Mutations in a minibinder against a DUF2262 domain-containing protein

The surface covered on this bacterial DUF2262 domain-containing protein consisted of a helical stretch rich in glutamate, the strands beside it and a few loop residues. Leucine and tryptophan side chains lay among the acidic groups. The binder was a 69-residue miniprotein that met this surface with two helices.

Target sequence: MVIEIEQLTEKDFLQGNKPFSSLFHVSIWNSQPRIKILSKQEIDNVSISPIIKAVLLWVNNNRESCSEAAIEEGMILLAEEWMKDEDSKVIDEKDCYLTIDKEKVFLPITQTDFCNSLRVQSIVFSIEEGIIDMYINSIPDYYTGHVIWYNLIIKNGKIECECNGLEG

Starting binder sequence: MSELERILEILVRELKRLIRRYKRYEERYIENGGDDDEEIILEFLMRLIMFILRIYRRVEKRIEAAAAQ

This is the structural model for those sequences.
Amino acid sequence: MVIEIEQLTEKDFLQGNKPFSSLFHVSIWNSQPRIKILSKQEIDNVSISPIIKAVLLWVNNNRESCSEAAIEEGMILLAEEWMKDEDSKVIDEKDCYLTIDKEKVFLPITQTDFCNSLRVQSIVFSIEEGIIDMYINSIPDYYTGHVIWYNLIIKNGKIECECNGLEG
Amino acid sequence: MSELERILEILVRELKRLIRRYKRYEERYIENGGDDDEEIILEFLMRLIMFILRIYRRVEKRIEAAAAQ
């Protein structure tokens, strides 16, 4: 079930599993990420829902910031080297390579191309740890199904993202 | 050359991070008596590490070729 972020209520946040956890989908960046909320203890939905909703709204409104964080970590350069596989090169076109799904990628990958490629696959809130993990994939698939891992950090009332590179 | 050196720095950083994460999961795998879920994660991490090593070797060869010119 896909929910608009603005329509989330407390009931959407805790759907009993073992231990206490919730799983739902929202619409972000023309993608439908899985939102997973993990807690070892029963938590007060009224207290956590505004924080989770604020993070989701921030992500939806800040694609460019997430892209810039990845670019600063060298993820475009890594994607370009990933695509320069001799088995994937399109012989009749200059600097053109195929992804595993046979989509054409022309090098260089521009910052605009990279930003537009990003899709949020999932966001995981680990309540007791205060950790928020975000996993982003690309279309076209620059990294052969691997994702870019981010931490989302709430600091002094502001939300920031840190790019941690590739994850499995 | 500085672009290639920057790429090597990125690759080394990724390798160090992934190897550290692999060792952490490996410790959990041993502690948990060889759980299937942890084995799957270890396999994915190993494939990613090996692929990045392949890219590293190709970039290293490009640097060697450029230095020979």
């Amino acid at each position: 079930m896909v929910i608009e972020i603005e329509q989330l209520t407390e009931k959407d946040f805790l759907q009993g599993n073992k231990p206490f956890s919730s799983l739902f989908h929202v619409s972000i960046w023309n993608s439908q990420p899985r939102i997973k909320i993990l807690s070892k203890q029963e938590i007060d939905n009224v207290s956590i829902s505004p924080i989770i909703k604020a993070v989701l709204l921030w992500v939806n409104n800040n694609r460019e910031s997430c892209s810039e964080a990845a670019i600063e970590e060298g993820m475009i350069l890594l994607a370009e080297e990933w695509m320069k596989d001799e088995d994937s090169k399109v012989i009749d076109e200059k600097d053109c390579y195929l992804t595993i799904d046979k989509e054409k990628v022309f090098l260089p990958i521009t910052q605009t191309d990279f930003c537009n490629s990003l899709r949020v696959q999932s966001i995981v809130f680990s309540i007791e740890e205060g950790i928020i993990d975000m996993y982003i994939n690309s279309i076209p698939d620059y990294y052969t199904g691997h994702v870019i891992w981010y931490n989302l950090i709430i600091k002094n009332g502001k939300i920031e993202c840190e790019c941690n590179g590739l994850e499995g | 050359m500085s672009e290639l050196e920057r790429i090597l720095e990125i690759l080394v950083r990724e390798l160090k991070r992934l190897i550290r994460r692999y060792k952490r999961y490996e410790e959990r795998y041993i502690e948990n008596g060889g759980d299937d879920d942890e084995e799957i994660i270890l396999e994915f991490l190993m494939r990613l590490i090996m692929f990045i090593l392949r890219i590293y070797r190709r970039v290293e060869k490009r640097i060697e070729a450029a230095a020979a010119q």

Every structure here, and every judgment that binding rose, fell or held, came from computation rather than measurement. Each design was made from the best one so far, called the template, and compared with it.

Modeling suggested that R6A, in binder helix 1, loosened binding relative to the starting template. The arginine had donated a hydrogen bond to the backbone of target E72, which an alanine side chain cannot do. The mutant could not be placed reliably on the target, so that explanation remained an inference.

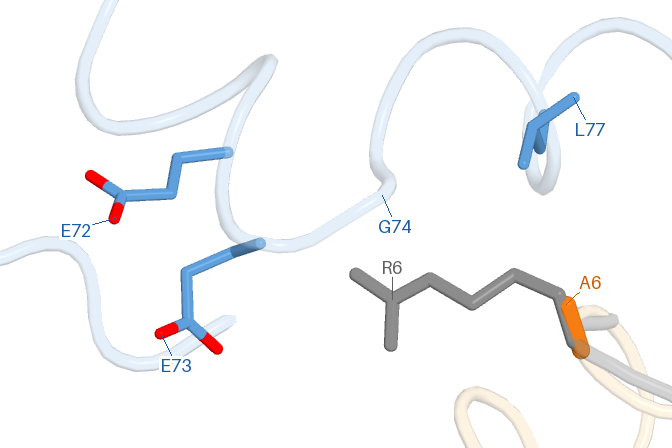
Binder mutation R6A, with the old side chain in gray, the new one in orange, and target E72, E73, G74 and L77 in blue. The close-ups each come from a single predicted structure, whose polar contacts are dashed; only those that persist from model to model count as bonds in the text.

Taken as a pair, L11F/E14R appeared to disfavor binding in the model. In helix 1, L11 had only grazed target L78, while E14 had rested against target G165 and hydrogen-bonded to the backbone of L166. Both replacements were larger and may have crowded the site, but there was no dependable structure to check, and neither could be blamed separately.

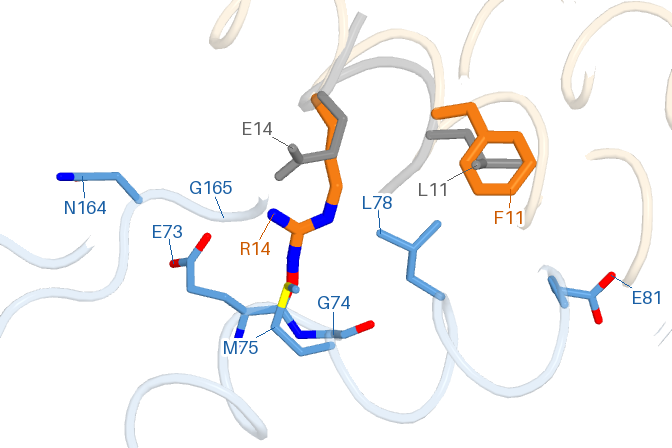
Binder mutations L11F/E14R near target M75, L78, N164 and G165.

For I10T, the model expected binding to fall. This helix 1 isoleucine had lain against target G74 and L77. The mutant's position was uncertain, but threonine is smaller and would bring a hydroxyl to a largely nonpolar contact, probably a poor exchange.

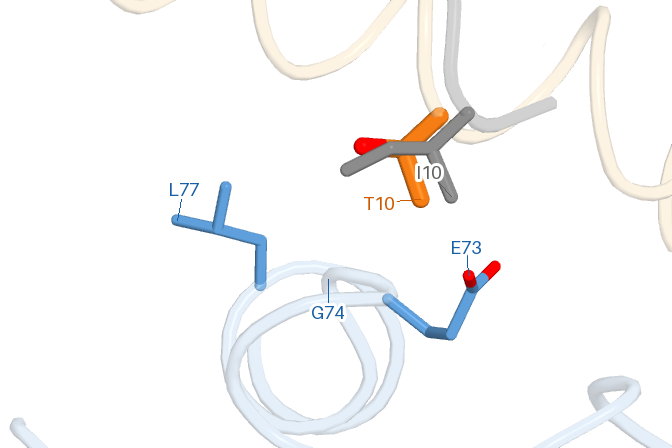
Binder mutation I10T beside target E73, G74 and L77.

The prediction for R13Q was looser binding than the template's. From helix 1, the arginine had leaned on target E73, forming a salt bridge with its side chain and a hydrogen bond with its backbone. Glutamine lacks both the charge and the reach, a plausible cause, although the model settled on no clear arrangement. The starting design remained the template.

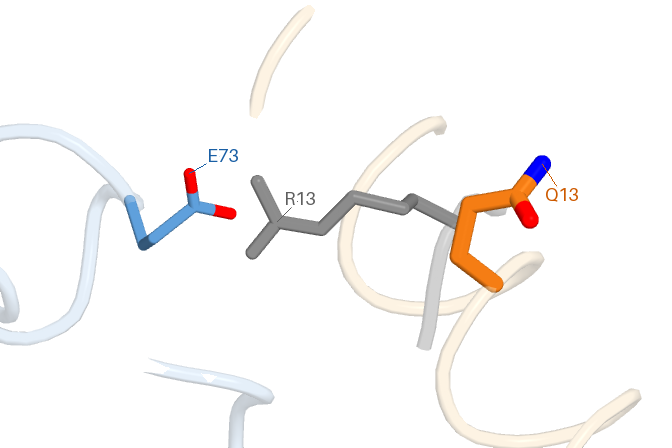
Binder mutation R13Q opposite target E73.

Together, E14Q/F51K appeared to favor predicted binding by a large margin, and this design became the template. Binder Q14 kept the contact with target G165 and the hydrogen bond to the L166 backbone. In helix 2, F51 had rested on target W82; K51 still did, and it also lay against D85 and formed salt bridges with D85 and E86. Elsewhere, binder I7 gained contact with target L77, binder R13 stopped packing against E73, and binder E3 was no longer close to the like charge of E80.

Both mutations made chemical sense on an acidic surface. Glutamine kept the shape of glutamate while shedding its charge, and lysine offered a hydrocarbon stem to the tryptophan and a positive tip to the carboxylates. Their separate shares of the gain were unknown.

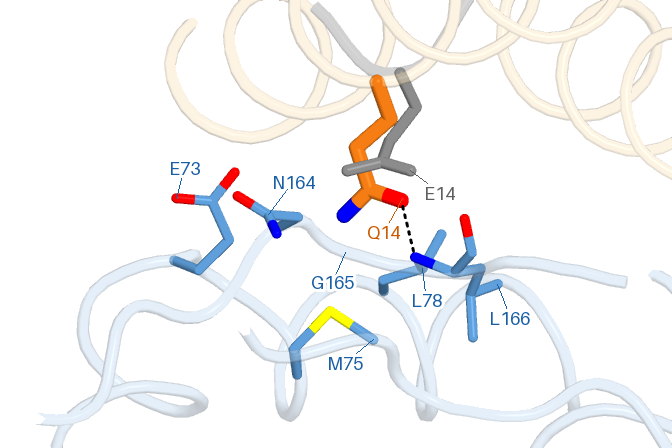
Binder mutation E14Q among target M75, L78, N164, G165 and L166.

For E3K, the model expected binding to rise, and the mutation was carried into the template. Near the start of helix 1, E3 had only brushed target L77, and K3 brushed L77 and E80 without forming a salt bridge. Such light contacts explained little. A better overall charge match with the acidic target was the likely reason.

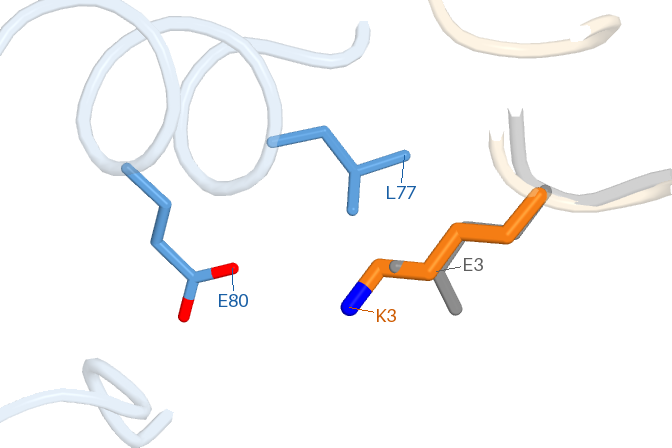
Binder mutation E3K near target L77 and E80.

The modeled complex suggested that I10V left binding about unchanged, so the template kept I10. Valine stayed against target G74 but lost the contact with L77. Since the similarly sized threonine had fared worse on an earlier template, nonpolar character seemed to matter more here than reaching L77.

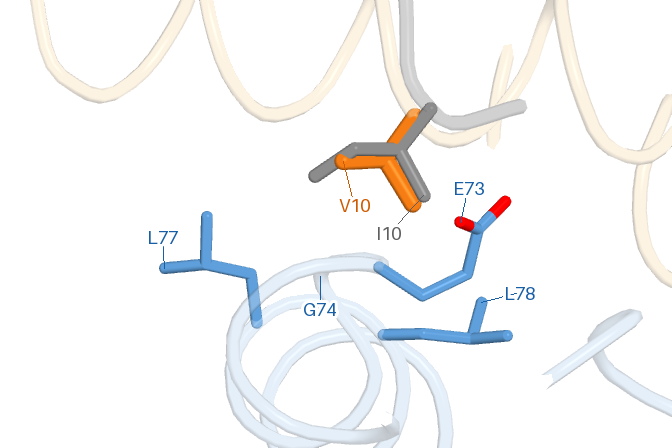
Binder mutation I10V with target E73, G74, L77 and L78.

In combination, R21I/F44T appeared to weaken predicted binding. R21, in helix 1, had lain against target W149 and E167 and formed a salt bridge with the latter; isoleucine retained only the W149 contact. In helix 2, threonine met target G168 as F44 had. Losing the E167 interaction was the most visible explanation, though the smaller side chain at position 44 may also have cost something.

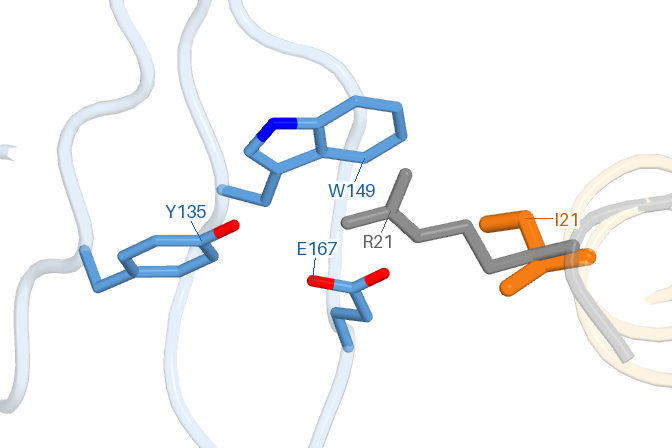
Binder mutation R21I beside target Y135, W149 and E167.

For Q14M/R17Q, the model expected binding to fall steeply. Methionine settled against target L78, giving up the G165 contact and the hydrogen bond to the L166 backbone. One turn along helix 1, R17 had formed a salt bridge with target E73, packed against N164 and hydrogen-bonded to its backbone, whereas Q17 scarcely reached N164. Binder I10 also lost contact with target L77. Both mutations removed polar links to the target's strand, so either could have contributed.

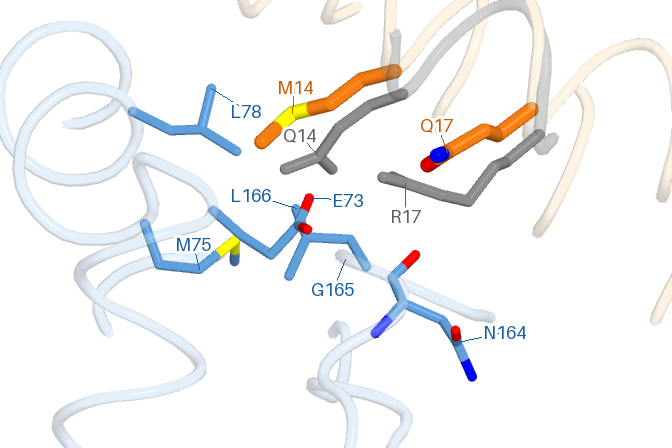
Binder mutations Q14M/R17Q with target E73, L78, N164, G165 and L166.

The modeled complex suggested that Q14V greatly loosened binding. Valine made no lasting contact with the target, where glutamine had engaged G165 and the L166 backbone. This single mutation showed that position 14 mattered by itself, probably because it needed a side chain long and polar enough to hydrogen-bond to the strand.

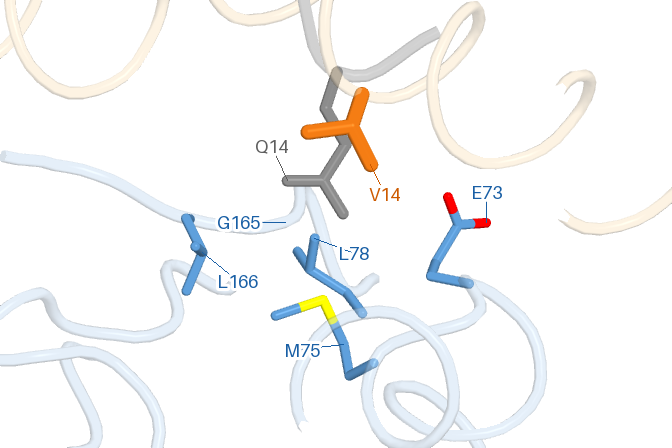
Binder mutation Q14V near target M75, L78, G165 and L166.

Taken on its own, V59R appeared to disfavor binding in the model. The helix 2 valine had lightly touched target E81, and the arginine found no stable partner. The binder shifted: its K3 formed a salt bridge with target E80 but approached the like-charged K84, and its L4 met E81. Meanwhile binder I10 lost target L77, and binder L48 lost H146 and L166. The lost packing may have outweighed the gains, and extra positive charge evidently did not help everywhere.

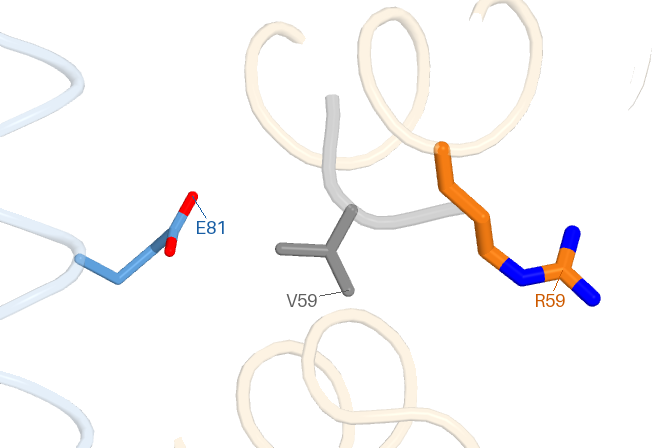
Binder mutation V59R near target E81.

For Q14M/Y25R, the model expected a large drop in binding. M14 again traded target G165 and the L166 hydrogen bond for contact with L78. Farther along helix 1, Y25 had only skimmed target E167, and R25 held no consistent contact. The result with Q14V made position 14 the likelier cause, although Y25R was never tested alone.

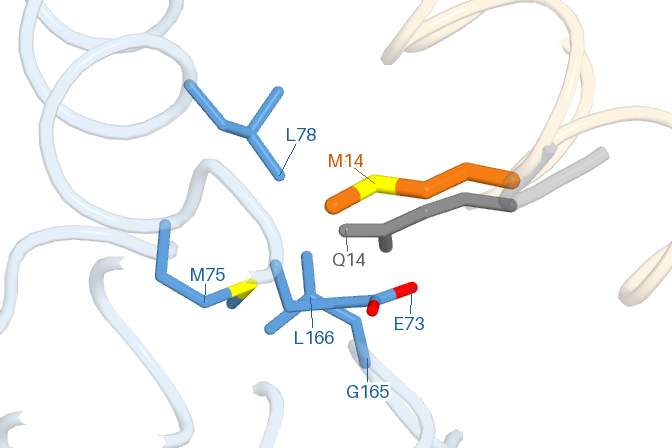
Binder mutation Q14M with target M75, L78, G165 and L166.

Modeling suggested that L11Q/L18W made binding much looser. Both helix 1 leucines had been marginal to the interface, L11 grazing target L78 and L18 grazing L166 and E167. Those contacts did not explain so large a loss, and no trustworthy complex emerged. Added polarity at one site or bulk at the other might have disturbed the binder's own packing or its fit.

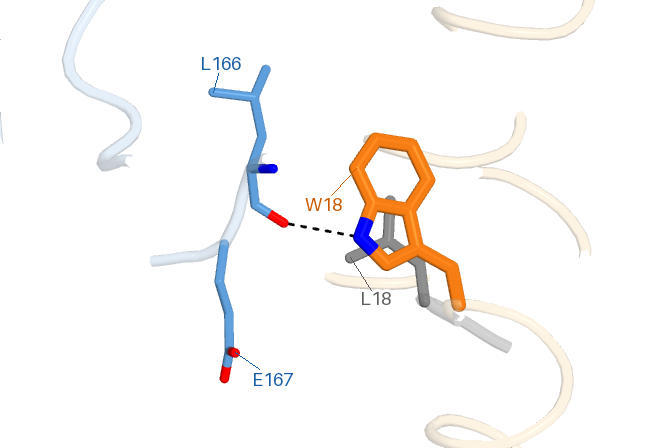
Binder mutation L18W beside target L166 and E167.

Taken together, I10Y/K51L appeared strongly unfavorable to predicted binding. The model could not position this design with confidence, leaving only the old contacts as a guide. Tyrosine may have been too large for the space I10 occupied against target G74 and L77. Leucine might still have covered target W82, but could not reproduce the salt bridges from K51 to D85 and E86.

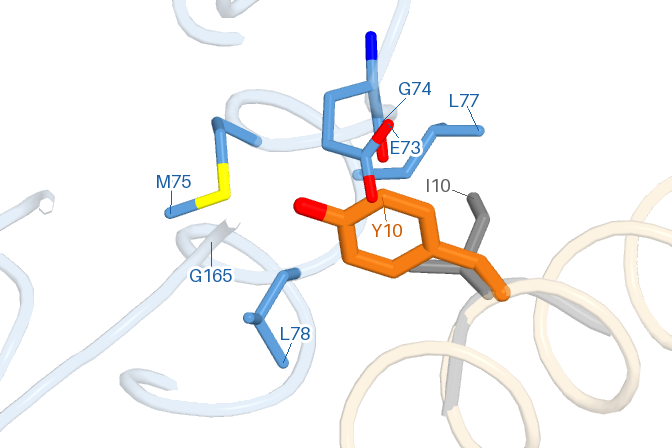
Binder mutation I10Y, laid onto the template's pose, with target G74, M75, L77 and L78.

For I55L, the model expected binding to rise, and this design became the template. In helix 2, isoleucine had contacted target E81, W82 and D85; leucine kept W82 and D85 but released E81. Nearby, binder R58 gained a salt bridge with target E81, a hydrogen bond to its backbone and contact with K84. The benefit may therefore have been indirect, with the differently branched leucine making room for the arginine.

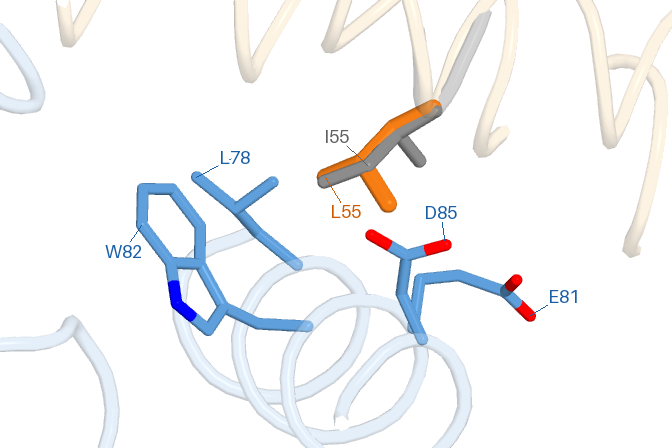
Binder mutation I55L among target L78, E81, W82 and D85.

The modeled complex suggested that I7H/R13N, both in helix 1, loosened binding sharply. I7 had lain against target L77 and E81, and histidine kept only L77. Asparagine lost the salt bridge and backbone hydrogen bond that R13 had made with target E73, and found nothing lasting in their place. Binder I10 also lost target L77 and binder R58 lost a hydrogen bond to the K84 backbone, while binder R21 gained packing against E167. As with R13Q, a shorter, neutral residue seemed ill suited to E73, though H7 may have shared the blame.

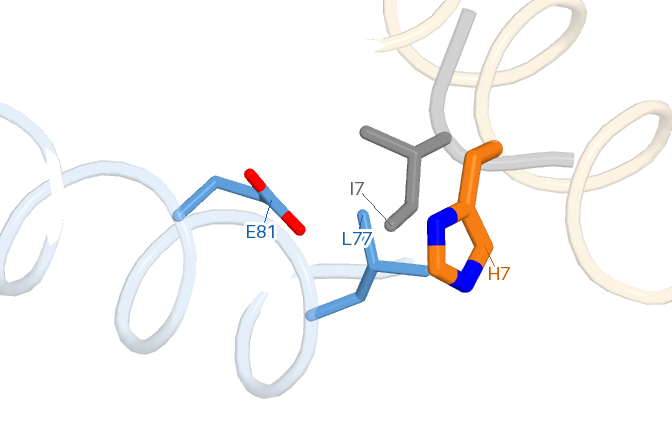
Binder mutation I7H beside target L77 and E81.

The best design overall carried E3K/E14Q/F51K/I55L. It was predicted to bind far better than the starting design, and its interface was modeled with confidence.

Final binder sequence: MSKLERILEILVRQLKRLIRRYKRYEERYIENGGDDDEEIILEFLMRLIMKILRLYRRVEKRIEAAAAQ

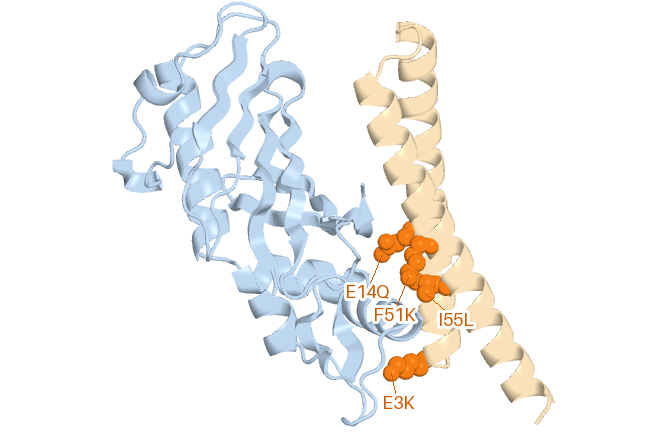
The final complex, with the target in pale blue, the binder in pale orange and the side chains changed by E3K/E14Q/F51K/I55L as orange spheres.

On binder helix 1, the predictions favored glutamine at position 14, hydrogen-bonded to the backbone of target L166, and a modest nonpolar side chain, isoleucine or valine, at position 10 over G74. They favored arginine at position 13 for target E73 and at position 6, which ended up against L77, along with lysine over glutamate at position 3. Binder I7 against L77 and E81, R17 against E73 and N164, and R21 against W149 and E167 also seemed worth keeping, though each was changed only as part of a pair.

On helix 2, the favored arrangement covered target W82 with binder L48, K51 and L55, while binder K51, R54, R58 and R62 paired with the acidic patch of E81, D85 and E86. Support for L48 and those arginines came from modeled contacts alone. The predictions argued against nonpolar residues at position 14, a polar or possibly a bulky one at position 10, shortening the arginines that engaged the target, and the combination L11Q/L18W. Positive charge generally suited this surface, but not at position 59, where arginine found no partner and the binder shifted.